Nanobody design against a DUF3717 protein

A phenylalanine on a target helix was the most distinctive residue of this site, its ring surrounded by side chains from the nanobody's loops and framework. The target was a DUF3717 domain-containing protein from Burkholderiales, possibly a single domain of it. All structures and binding changes here were computed, and none was checked by experiment.

Target sequence: MDITLSELEEAINYWRSLRPSRGEERALSPEVDALATVYAMMIFKQEKTIPMEQIDHTSQQLLESWRNKGN

Starting nanobody: QVQLVESGGGLVQAGGSLRLSCAASRRLDDNVVMAWFRQAPGKEREFVAKIKWSGGSTTYGDSVKGRFTISRDNAEYLVYLQMDSLKPEDTAVYYCAAVALTFSPGKIVPSDYWGQGTQVTVSS

Folding the sequences together gives this model.
């Protein structure tokens, strides 16, 4: 199963709303930070999709939660 | 604009070591991922290593695990690639790269930056 850049952006925005950045530094939450790292790697490699199997376990769980948010 | 400049490339015998450096022209935000890529003649560009600027977590390509180490010096805006146990197959142009993400309401804007590359040649 592949995740697109657009889907990843939606998931990042979802987690940003639940775990907003805080403090003067506006540090990213651990959830947003994990997904943002995946997004950055897709930009480096110029990939429009990435297989879920190639994504770290933490980010896989965050994407599964985002995908199941309406259930 | 951010400019990335690689240095430390050269000729080395198999089994040897080199240390590459990458200097950024200005301070980078905490939301930056830095990486090394390489490209040998006639091959596609290959991921070598990445480091997340904040927190310092690292990831390596399978072909270099256990031999290469990526690290950073925050005070000098420098990223290093220590290359040990070099093989002729490591011969390539090595590129330093960075991705920064800008977050605004409902929008994520990536910016990527690439150096000009530094040649590494490993003789047998």
């Amino acid at each position: 199963m592949d995740i697109t850049l657009s889907e990843l952006e939606e998931a990042i925005n979802y987690w940003r709303s639940l775990r907003p950045s805080r403090g003067e530094e506006r540090a990213l939450s651990p959830e947003v930070d994990a997904l943002a790292t995946v997004y950055a790697m897709m930009i480096f490699k110029q990939e429009k999709t990435i297989p879920m199997e190639q994504i770290d376990h933490t980010s896989q769980q965050l994407l599964e939660s985002w995908r199941n948010k309406g259930n | 604009q951010v400019q990335l400049v690689e240095s430390g490339g050269g000729l080395v015998q198999a089994g040897g070591s080199l240390r590459l450096s990458c200097a950024a022209s200005r301070r980078l935000d905490d939301n930056v991922v830095m990486a090394w890529f390489r490209q040998a003649p006639g091959k596609e560009r290959e991921f070598v290593a990445k480091i997340k600027w904040s927190g310092g977590s690292t990831t390596y390509g399978d072909s270099v695990k256990g031999r290469f180490t990526i690290s950073r010096d925050n005070a000098e805006y420098l990223v290093y690639l220590q290359m040990d146990s070099l093989k002729p197959e490591d011969t390539a142009v090595y590129y330093c790269a960075a991705v920064a993400l800008t977050f605004s309401p409902g929008k994520i804007v990536p910016s990527d930056y690439w150096g000009q590359g530094t040649q590494v040649t490993v003789s047998s």

Numbering runs sequentially along each chain, without an antibody scheme. The phenylalanine was target Phe44, enclosed by binder Val33, Ala35, Phe37, Ala97, Val99 and Trp114. The binder's CDR3 loop also reached target Glu9, Ile12, Arg16 and Tyr39. Each design altered the running best, initially the starting nanobody.

Design 1 was N31Y+P110Y. Binder Asn31, in CDR1, lay against target Leu28, and Pro110, in CDR3, against target Tyr39 and Ile43. The predicted consequence for complex formation was a gain, and both swaps were carried forward. Tyr31 added packing on target Asp33 and Ala36 and hydrogen bonds to Asp33 and Thr37, while Tyr110 kept proline's partners. Tyrosine's reach and hydroxyl probably suited the partly polar surface near position 31, though either swap could have helped.

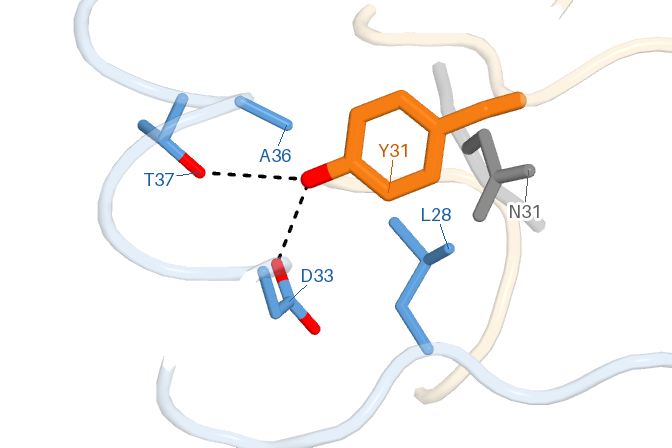
N31Y beside target Leu28, Asp33, Ala36 and Thr37, with the old side chain gray, the new one orange and target residues blue. Each close-up shows one of several predicted models, with close polar atoms joined by dashes; the text counts only contacts that most of the models share.

Design 2 was V99Y+I108Y, both in CDR3. Binder Val99 touched target Ala40, Ile43 and Phe44; Ile108 touched target Glu9, Ile12 and Tyr39. The predicted verdict was a badly impaired binder. The pose shifted, Tyr99 lost target Ile43, and Tyr108 left Glu9 and Tyr39 while gaining a hydrogen bond to Arg16. The rings were probably too bulky for spaces that fitted branched aliphatic chains.

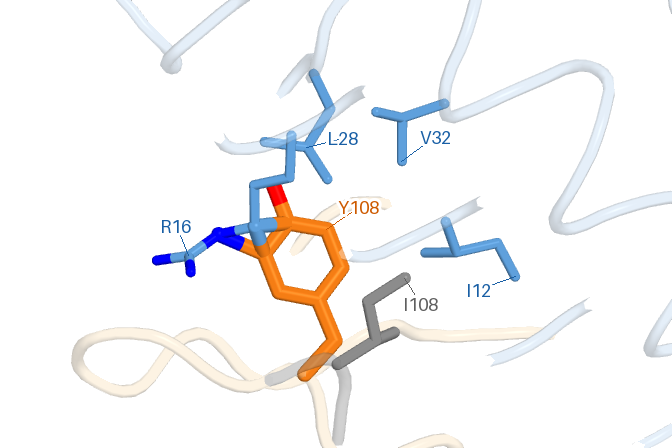
I108Y near target Ile12, Arg16, Leu28 and Val32, with the old binder laid onto the new pose.

Design 3 was Y31D+A100S+G106N+V109T. Binder Tyr31 held the contacts just described, Gly106 made a backbone hydrogen bond to target Asn13, and Ala100 and Val109 had no steady partners. Were the binder to take these on, the predicted result would be a large loss of binding. The binder moved, Asp31 only grazed target Arg16, and Asn106 lost the bond. A short acid was probably a poor substitute for a ring beside acidic target Asp33.

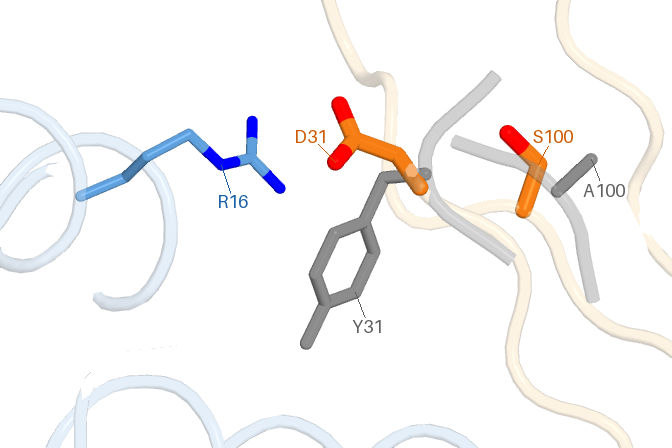
Y31D+A100S near target Arg16, with the old binder superimposed on the new pose.

Design 4 was K107L+I108L. Binder Lys107 only brushed target Glu9, Asn13 and Arg16, while Ile108 added a backbone hydrogen bond to target Glu9 to its packing. With these swaps, the binder was predicted to bind about as before, and the running best stood. Leu108 kept target Ile12 and Tyr39, although the loop's bonds to Glu9 and Asn13 disappeared. Aliphatic packing here may have mattered more than those bonds.

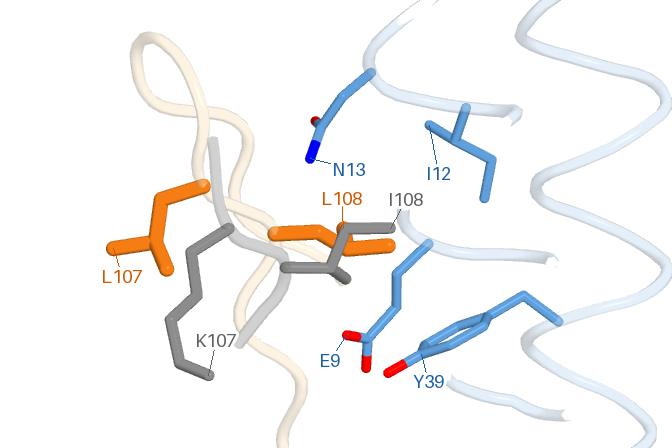
K107L+I108L beside target Glu9, Ile12, Asn13 and Tyr39.

Design 5 was A35V+S104I. Binder Ala35, in CDR1, touched target Phe44, and the backbone of Ser104, in CDR3, bonded to target Arg16. The prediction flagged it as probably looser than the running best. Both contacts survived, so they did not explain the loss; crowding around target Phe44 was one possibility.

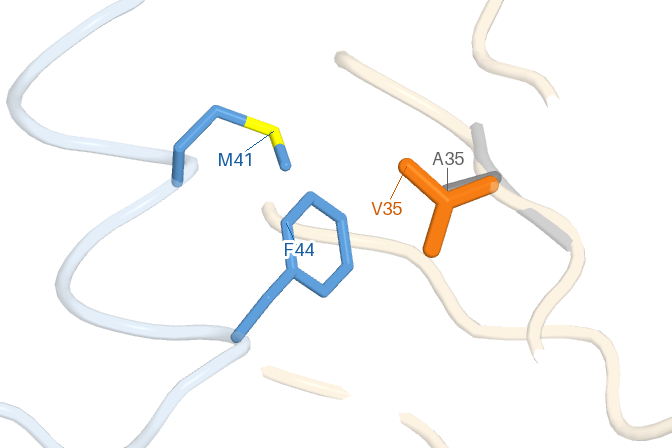
A35V beside target Met41 and Phe44.

Design 6 was F103Y+S104R. Binder Phe103 rested on target Ile12, Arg16 and Leu28 and, like Ser104, bonded to Arg16 through its backbone. The computed consequence was a loss of binding. Tyr103 exchanged target Ile12 for Val32 and lost its backbone bond, while Arg104 kept its own. A positive charge beside target Arg16 may have been unfavorable, but the swaps were not separated.

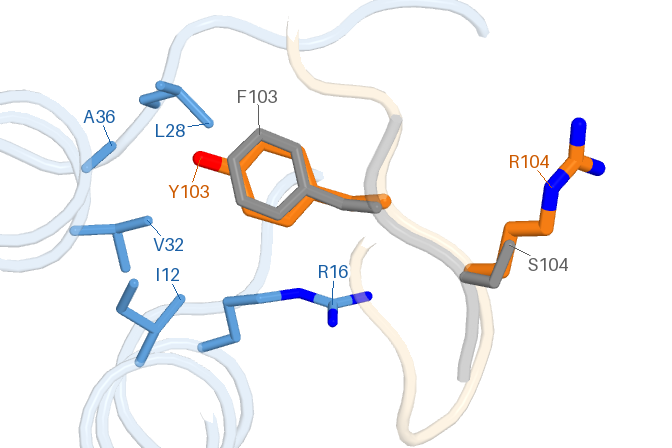
F103Y+S104R among target Ile12, Arg16, Leu28, Val32 and Ala36.

Design 7 was Y31F+P105F+G106V+I108R. Binder Tyr31 bonded to target Asp33 and Thr37, Pro105 skimmed Arg16, Gly106 bonded to Asn13, and Ile108 covered Ile12 and Tyr39. The modelled verdict was a severely impaired binder. In a shifted pose, Phe31 hardly reached target Leu28, and Val106 and Arg108 had no steady contacts. Removing a hydroxyl, restricting a flexible glycine and charging a hydrophobic position could each have contributed.

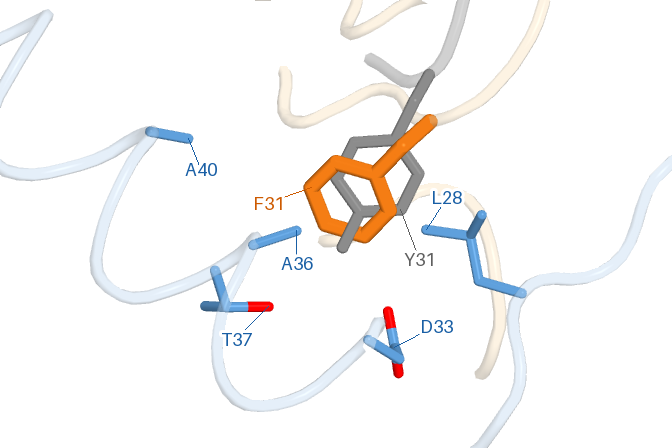
Y31F near target Leu28, Asp33, Ala36, Thr37 and Ala40.

Design 8 was K52R+L101F+F103V+S104V. Binder Lys52, in CDR2, formed a salt bridge with target Asp33; Leu101 touched target Ala36 and Tyr39; Phe103 and Ser104 met target Arg16. Were these adopted, binding would be expected to fall sharply. Arg52, Phe101 and Val104 preserved the old contacts, but Val103 lost target Ile12 and Leu28, and binder Tyr31 lost Asp33. Valine was probably too short to span the ring's patch.

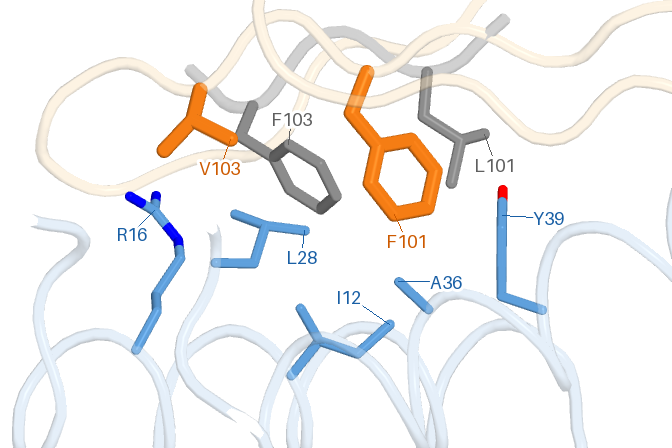
L101F+F103V among target Ile12, Arg16, Leu28, Ala36 and Tyr39.

Design 9 was A35G+Y110L. Binder Ala35 touched target Phe44, and Tyr110 lay on target Tyr39 and Ile43. Once altered, the binder was predicted to hold the target much more loosely. Gly35 had no steady contact, and Leu110 left target Ile43 for Ile12 and Ala36, keeping Tyr39. Even alanine's methyl group may have been useful filling beside target Phe44.

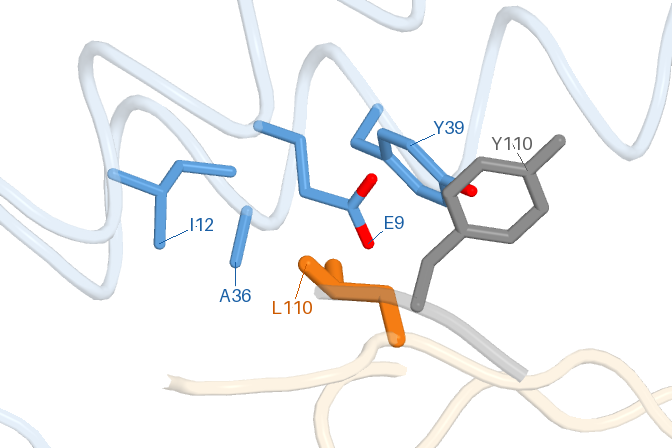
Y110L near target Glu9, Ile12, Ala36 and Tyr39, with the old binder laid onto the new pose.

Design 10 was S104V+I108Y. Binder Ser104 bonded to target Arg16, and Ile108 packed against target Glu9, Ile12 and Tyr39. It was flagged as probably far looser than the running best. Val104 kept the backbone bond, but Tyr108 traded target Ile12 for Asn13, and binder Gly106 lost its bond. Together with designs 2 and 4, this suggested that position 108 tolerated leucine better than a ring.

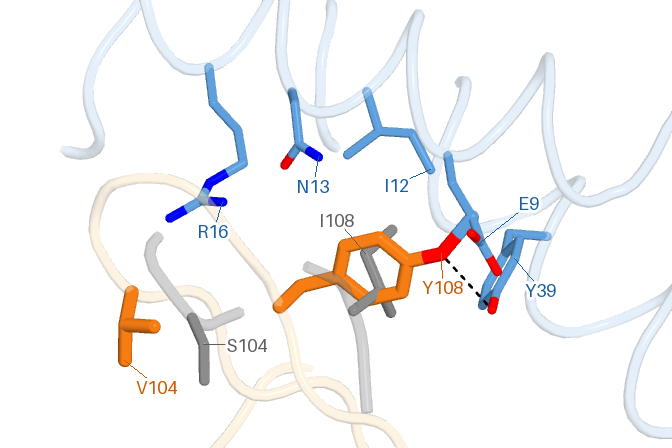
S104V+I108Y beside target Glu9, Ile12, Asn13, Arg16 and Tyr39.

Design 11 was Y31H+A98K+F103H+S104Y. Binder Tyr31 and Phe103 shared target Leu28, Ala98 grazed Phe44, and Ser104 bonded to Arg16. The predicted consequence was a large loss. The pose changed, and all the new side chains made only glancing contact. The smaller, more polar histidines probably could not replace the larger rings around target Leu28.

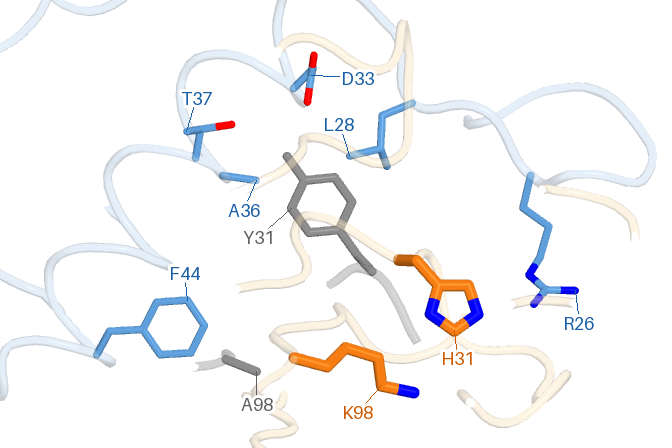
Y31H+A98K near target Arg26, Leu28, Asp33, Ala36, Thr37 and Phe44.

Design 12 was F103S+Y110W. Binder Phe103 covered target Ile12, Arg16 and Leu28, and Tyr110 covered target Tyr39 and Ile43. The computed verdict was a greatly impaired binder. Trp110 kept its partners in a shifted pose, whereas Ser103 only brushed target Arg16 and Arg26. Lost bulk at position 103 again seemed the likelier cause.

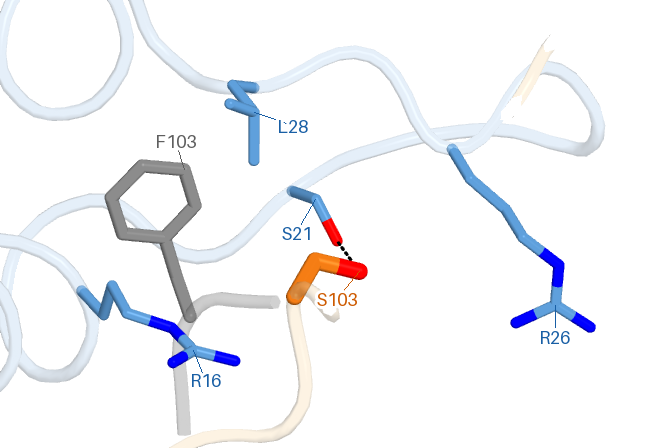
F103S near target Arg16, Ser21, Arg26 and Leu28, with the old binder superimposed on the new pose.

Design 13 was S54R+D112L. Binder Ser54, in CDR2, had no steady partner, and Asp112, in CDR3, rested on target Ile43. Were the binder to take these on, the predicted result would be improved binding, so this became the running best. Arg54 formed a salt bridge with target Glu25, and Leu112 touched both Ile43 and Phe44, although binder Trp114 lost Phe44. Each swap plausibly matched its surroundings: a base beside an acid, and a hydrocarbon on a hydrophobic patch.

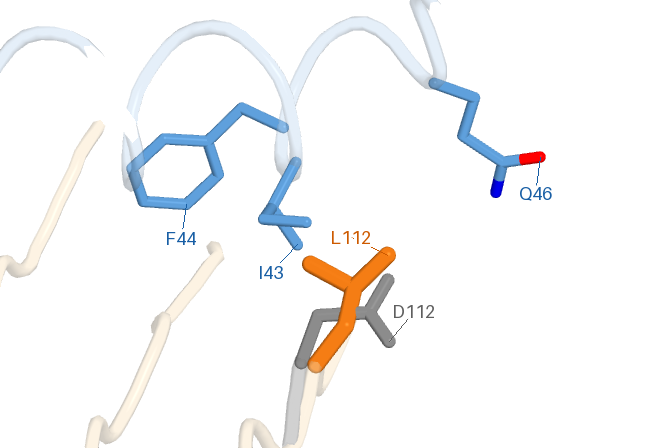
D112L beside target Ile43, Phe44 and Gln46.

Design 14 was K107R+L112R. Binder Lys107 skimmed target Glu9, Asn13 and Arg16, and Leu112 packed on target Ile43 and Phe44. With these swaps, the binder was predicted to bind more loosely. Arg107 stayed peripheral. Arg112 bonded to the backbone of target Ile43 and reached Gln46, but left Phe44, apparently a poor exchange.

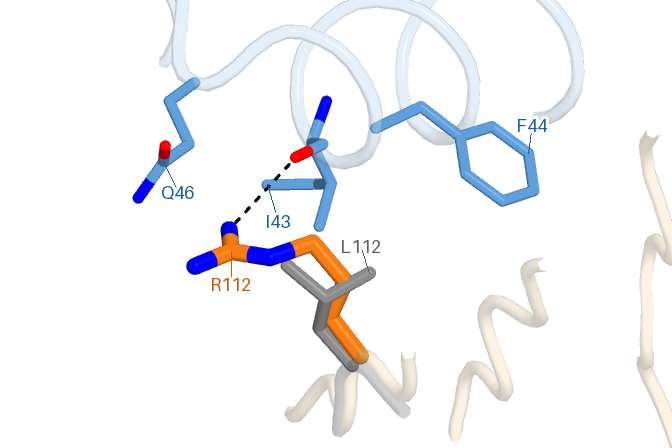
L112R beside target Ile43, Phe44 and Gln46.

Design 15 was Y31H+L112R. Binder Tyr31 touched target Leu28 and Ala36 and bonded to Asp33 and Thr37, while Leu112 touched target Ile43 and Phe44. The prediction flagged it as probably weaker than the running best. His31 retained only target Leu28, and Arg112 again abandoned Phe44. The repetition cast suspicion on arginine at 112, though it was never tried alone.

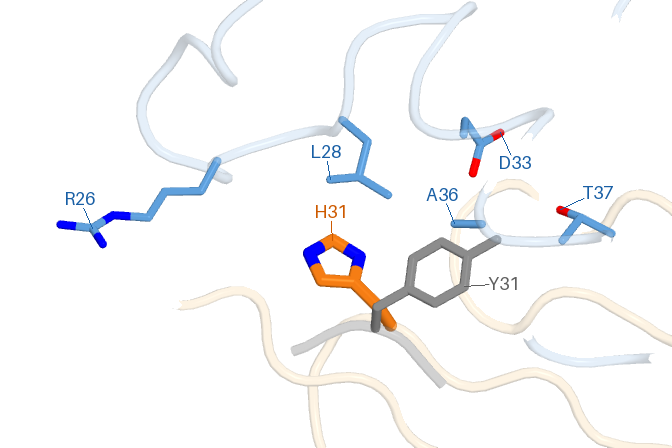
Y31H near target Arg26, Leu28, Asp33, Ala36 and Thr37.

Design 16 was V33I+L101I+F103Y+V109S. Binder Val33 touched target Ala40 and Phe44, Leu101 touched Ala36 and Tyr39, Phe103 touched Ile12, Arg16 and Leu28, and Val109 had no steady partner. The predicted consequence was a gain, and all four swaps were carried forward. Ile33 kept target Phe44, Ile101 kept Tyr39, Tyr103 kept Arg16 and Leu28, and Ser109 grazed Tyr39. Binder Tyr31 gave up its earlier hydrogen bonds for one to the backbone of target Arg26, and Arg54 bonded to the backbone of target Glu25. The contacts did not clearly explain the gain, but tyrosine at 103 now looked less likely to have caused the loss in design 6.

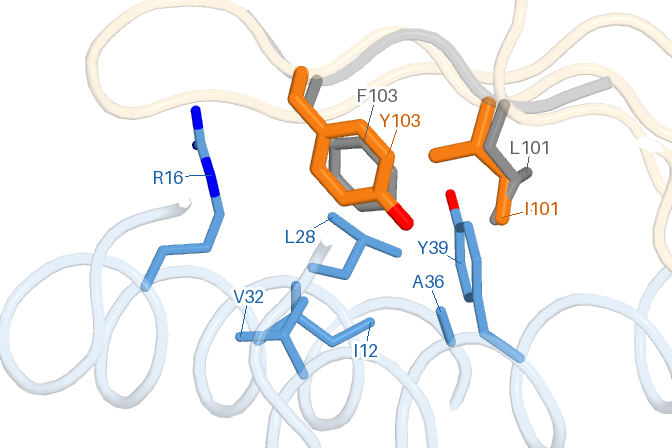
L101I+F103Y among target Ile12, Arg16, Leu28, Val32, Ala36 and Tyr39.

Design 17 was I101L+Y103E. Binder Ile101 touched target Tyr39, and Tyr103 lay on target Arg16 and Leu28. The predicted verdict was an impaired binder. Leu101 regained target Ala36, and Glu103 formed a salt bridge with Arg16 but lost Leu28. The charge pair apparently did not repay the ring's packing.

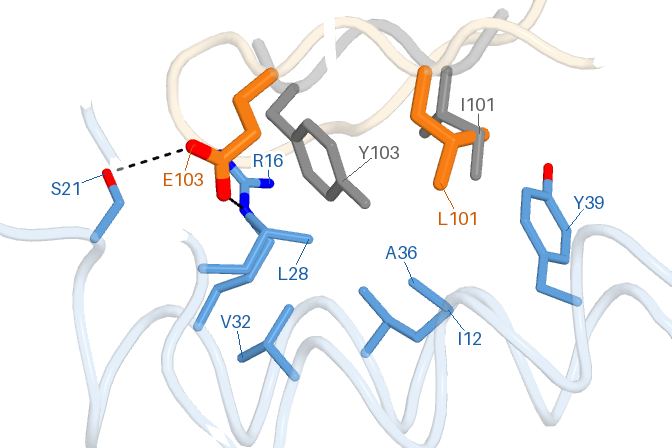
I101L+Y103E among target Ile12, Arg16, Leu28, Ala36 and Tyr39.

Design 18 was A97V+A98L+Y103L+L112W. Binder Ala97 packed on target Phe44 and Ala98 grazed it; Tyr103 met target Arg16 and Leu28; Leu112 met target Ile43 and Phe44. Were these adopted, the expected result would be a large loss of binding. Val97, Leu98 and Leu103 kept the old partners, but Trp112 exchanged target Phe44 for Gln46, and binder Lys52 lost target Thr37. The added bulk may have overfilled the space around target Phe44.

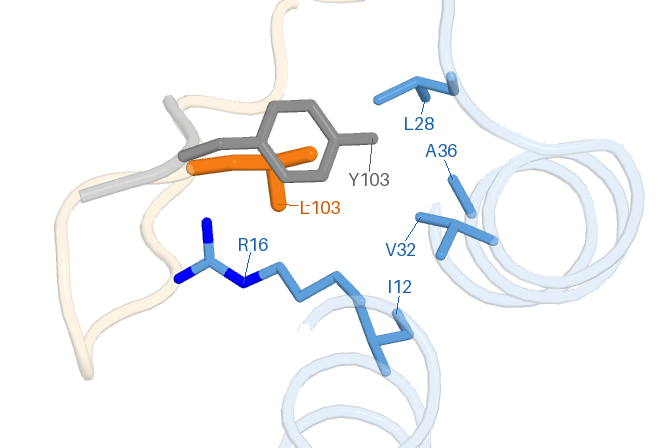
Y103L among target Ile12, Arg16, Leu28, Val32 and Ala36.

Design 19 was Y31F+G106F+Y110F+L112W. Binder Tyr31 bonded to target Arg26 and Gly106 to target Asn13; Tyr110 and Leu112 shared target Ile43 and touched Tyr39 and Phe44, respectively. So altered, the binder was predicted to bind far more loosely. The pose shifted, Phe31 and Phe106 lost their bonds, Phe110 moved from target Ile43 toward Ile12 and Ala36, and Trp112 missed Phe44. Greater hydrophobicity seemingly could not make up for poorer fit.

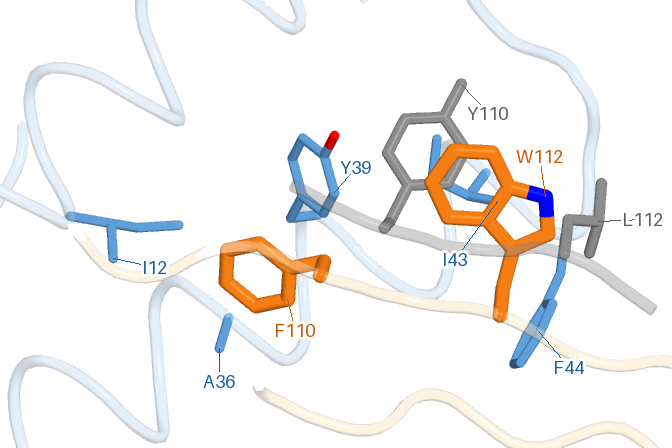
Y110F+L112W beside target Ile12, Ala36, Tyr39, Ile43 and Phe44.

The best overall was design 16, carrying N31Y+V33I+S54R+L101I+F103Y+V109S+P110Y+D112L. It was predicted to bind far better than the start, with a confidently modelled interface.

Its sequence: QVQLVESGGGLVQAGGSLRLSCAASRRLDDYVIMAWFRQAPGKEREFVAKIKWRGGSTTYGDSVKGRFTISRDNAEYLVYLQMDSLKPEDTAVYYCAAVAITYSPGKISYSLYWGQGTQVTVSS

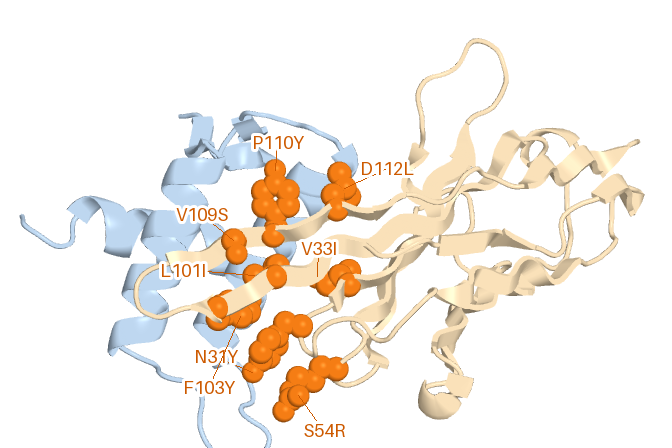
The whole final complex, with the target pale blue, the binder pale orange and side chains that differ from the start as orange spheres.

The predictions favored a snug hydrophobic enclosure for target Phe44 and Ile43: alanines at binder positions 35 and 97, aliphatic chains at 33, 99 and 112, and framework Phe37 and Trp114. Around target Tyr39 and Ile12, they favored isoleucine or leucine at binder 101 and 108, with tyrosine at 110. Around target Leu28 and Arg16, they favored tyrosine at binder 31 and tyrosine or phenylalanine at 103. At the polar rim, the best design placed binder Lys52 against target Asp33 and Arg54 against target Glu25, and kept small Ser104 and Gly106 for backbone bonds to target Arg16 and Asn13.

Because swaps always came in groups, these preferences remained inferences. The predictions argued against crowding or hollowing the enclosure of target Phe44, replacing the binder's rings at 31 and 103 with smaller or charged groups, enlarging 104 or 106, and putting arginine or a bulky ring at 108 or 112.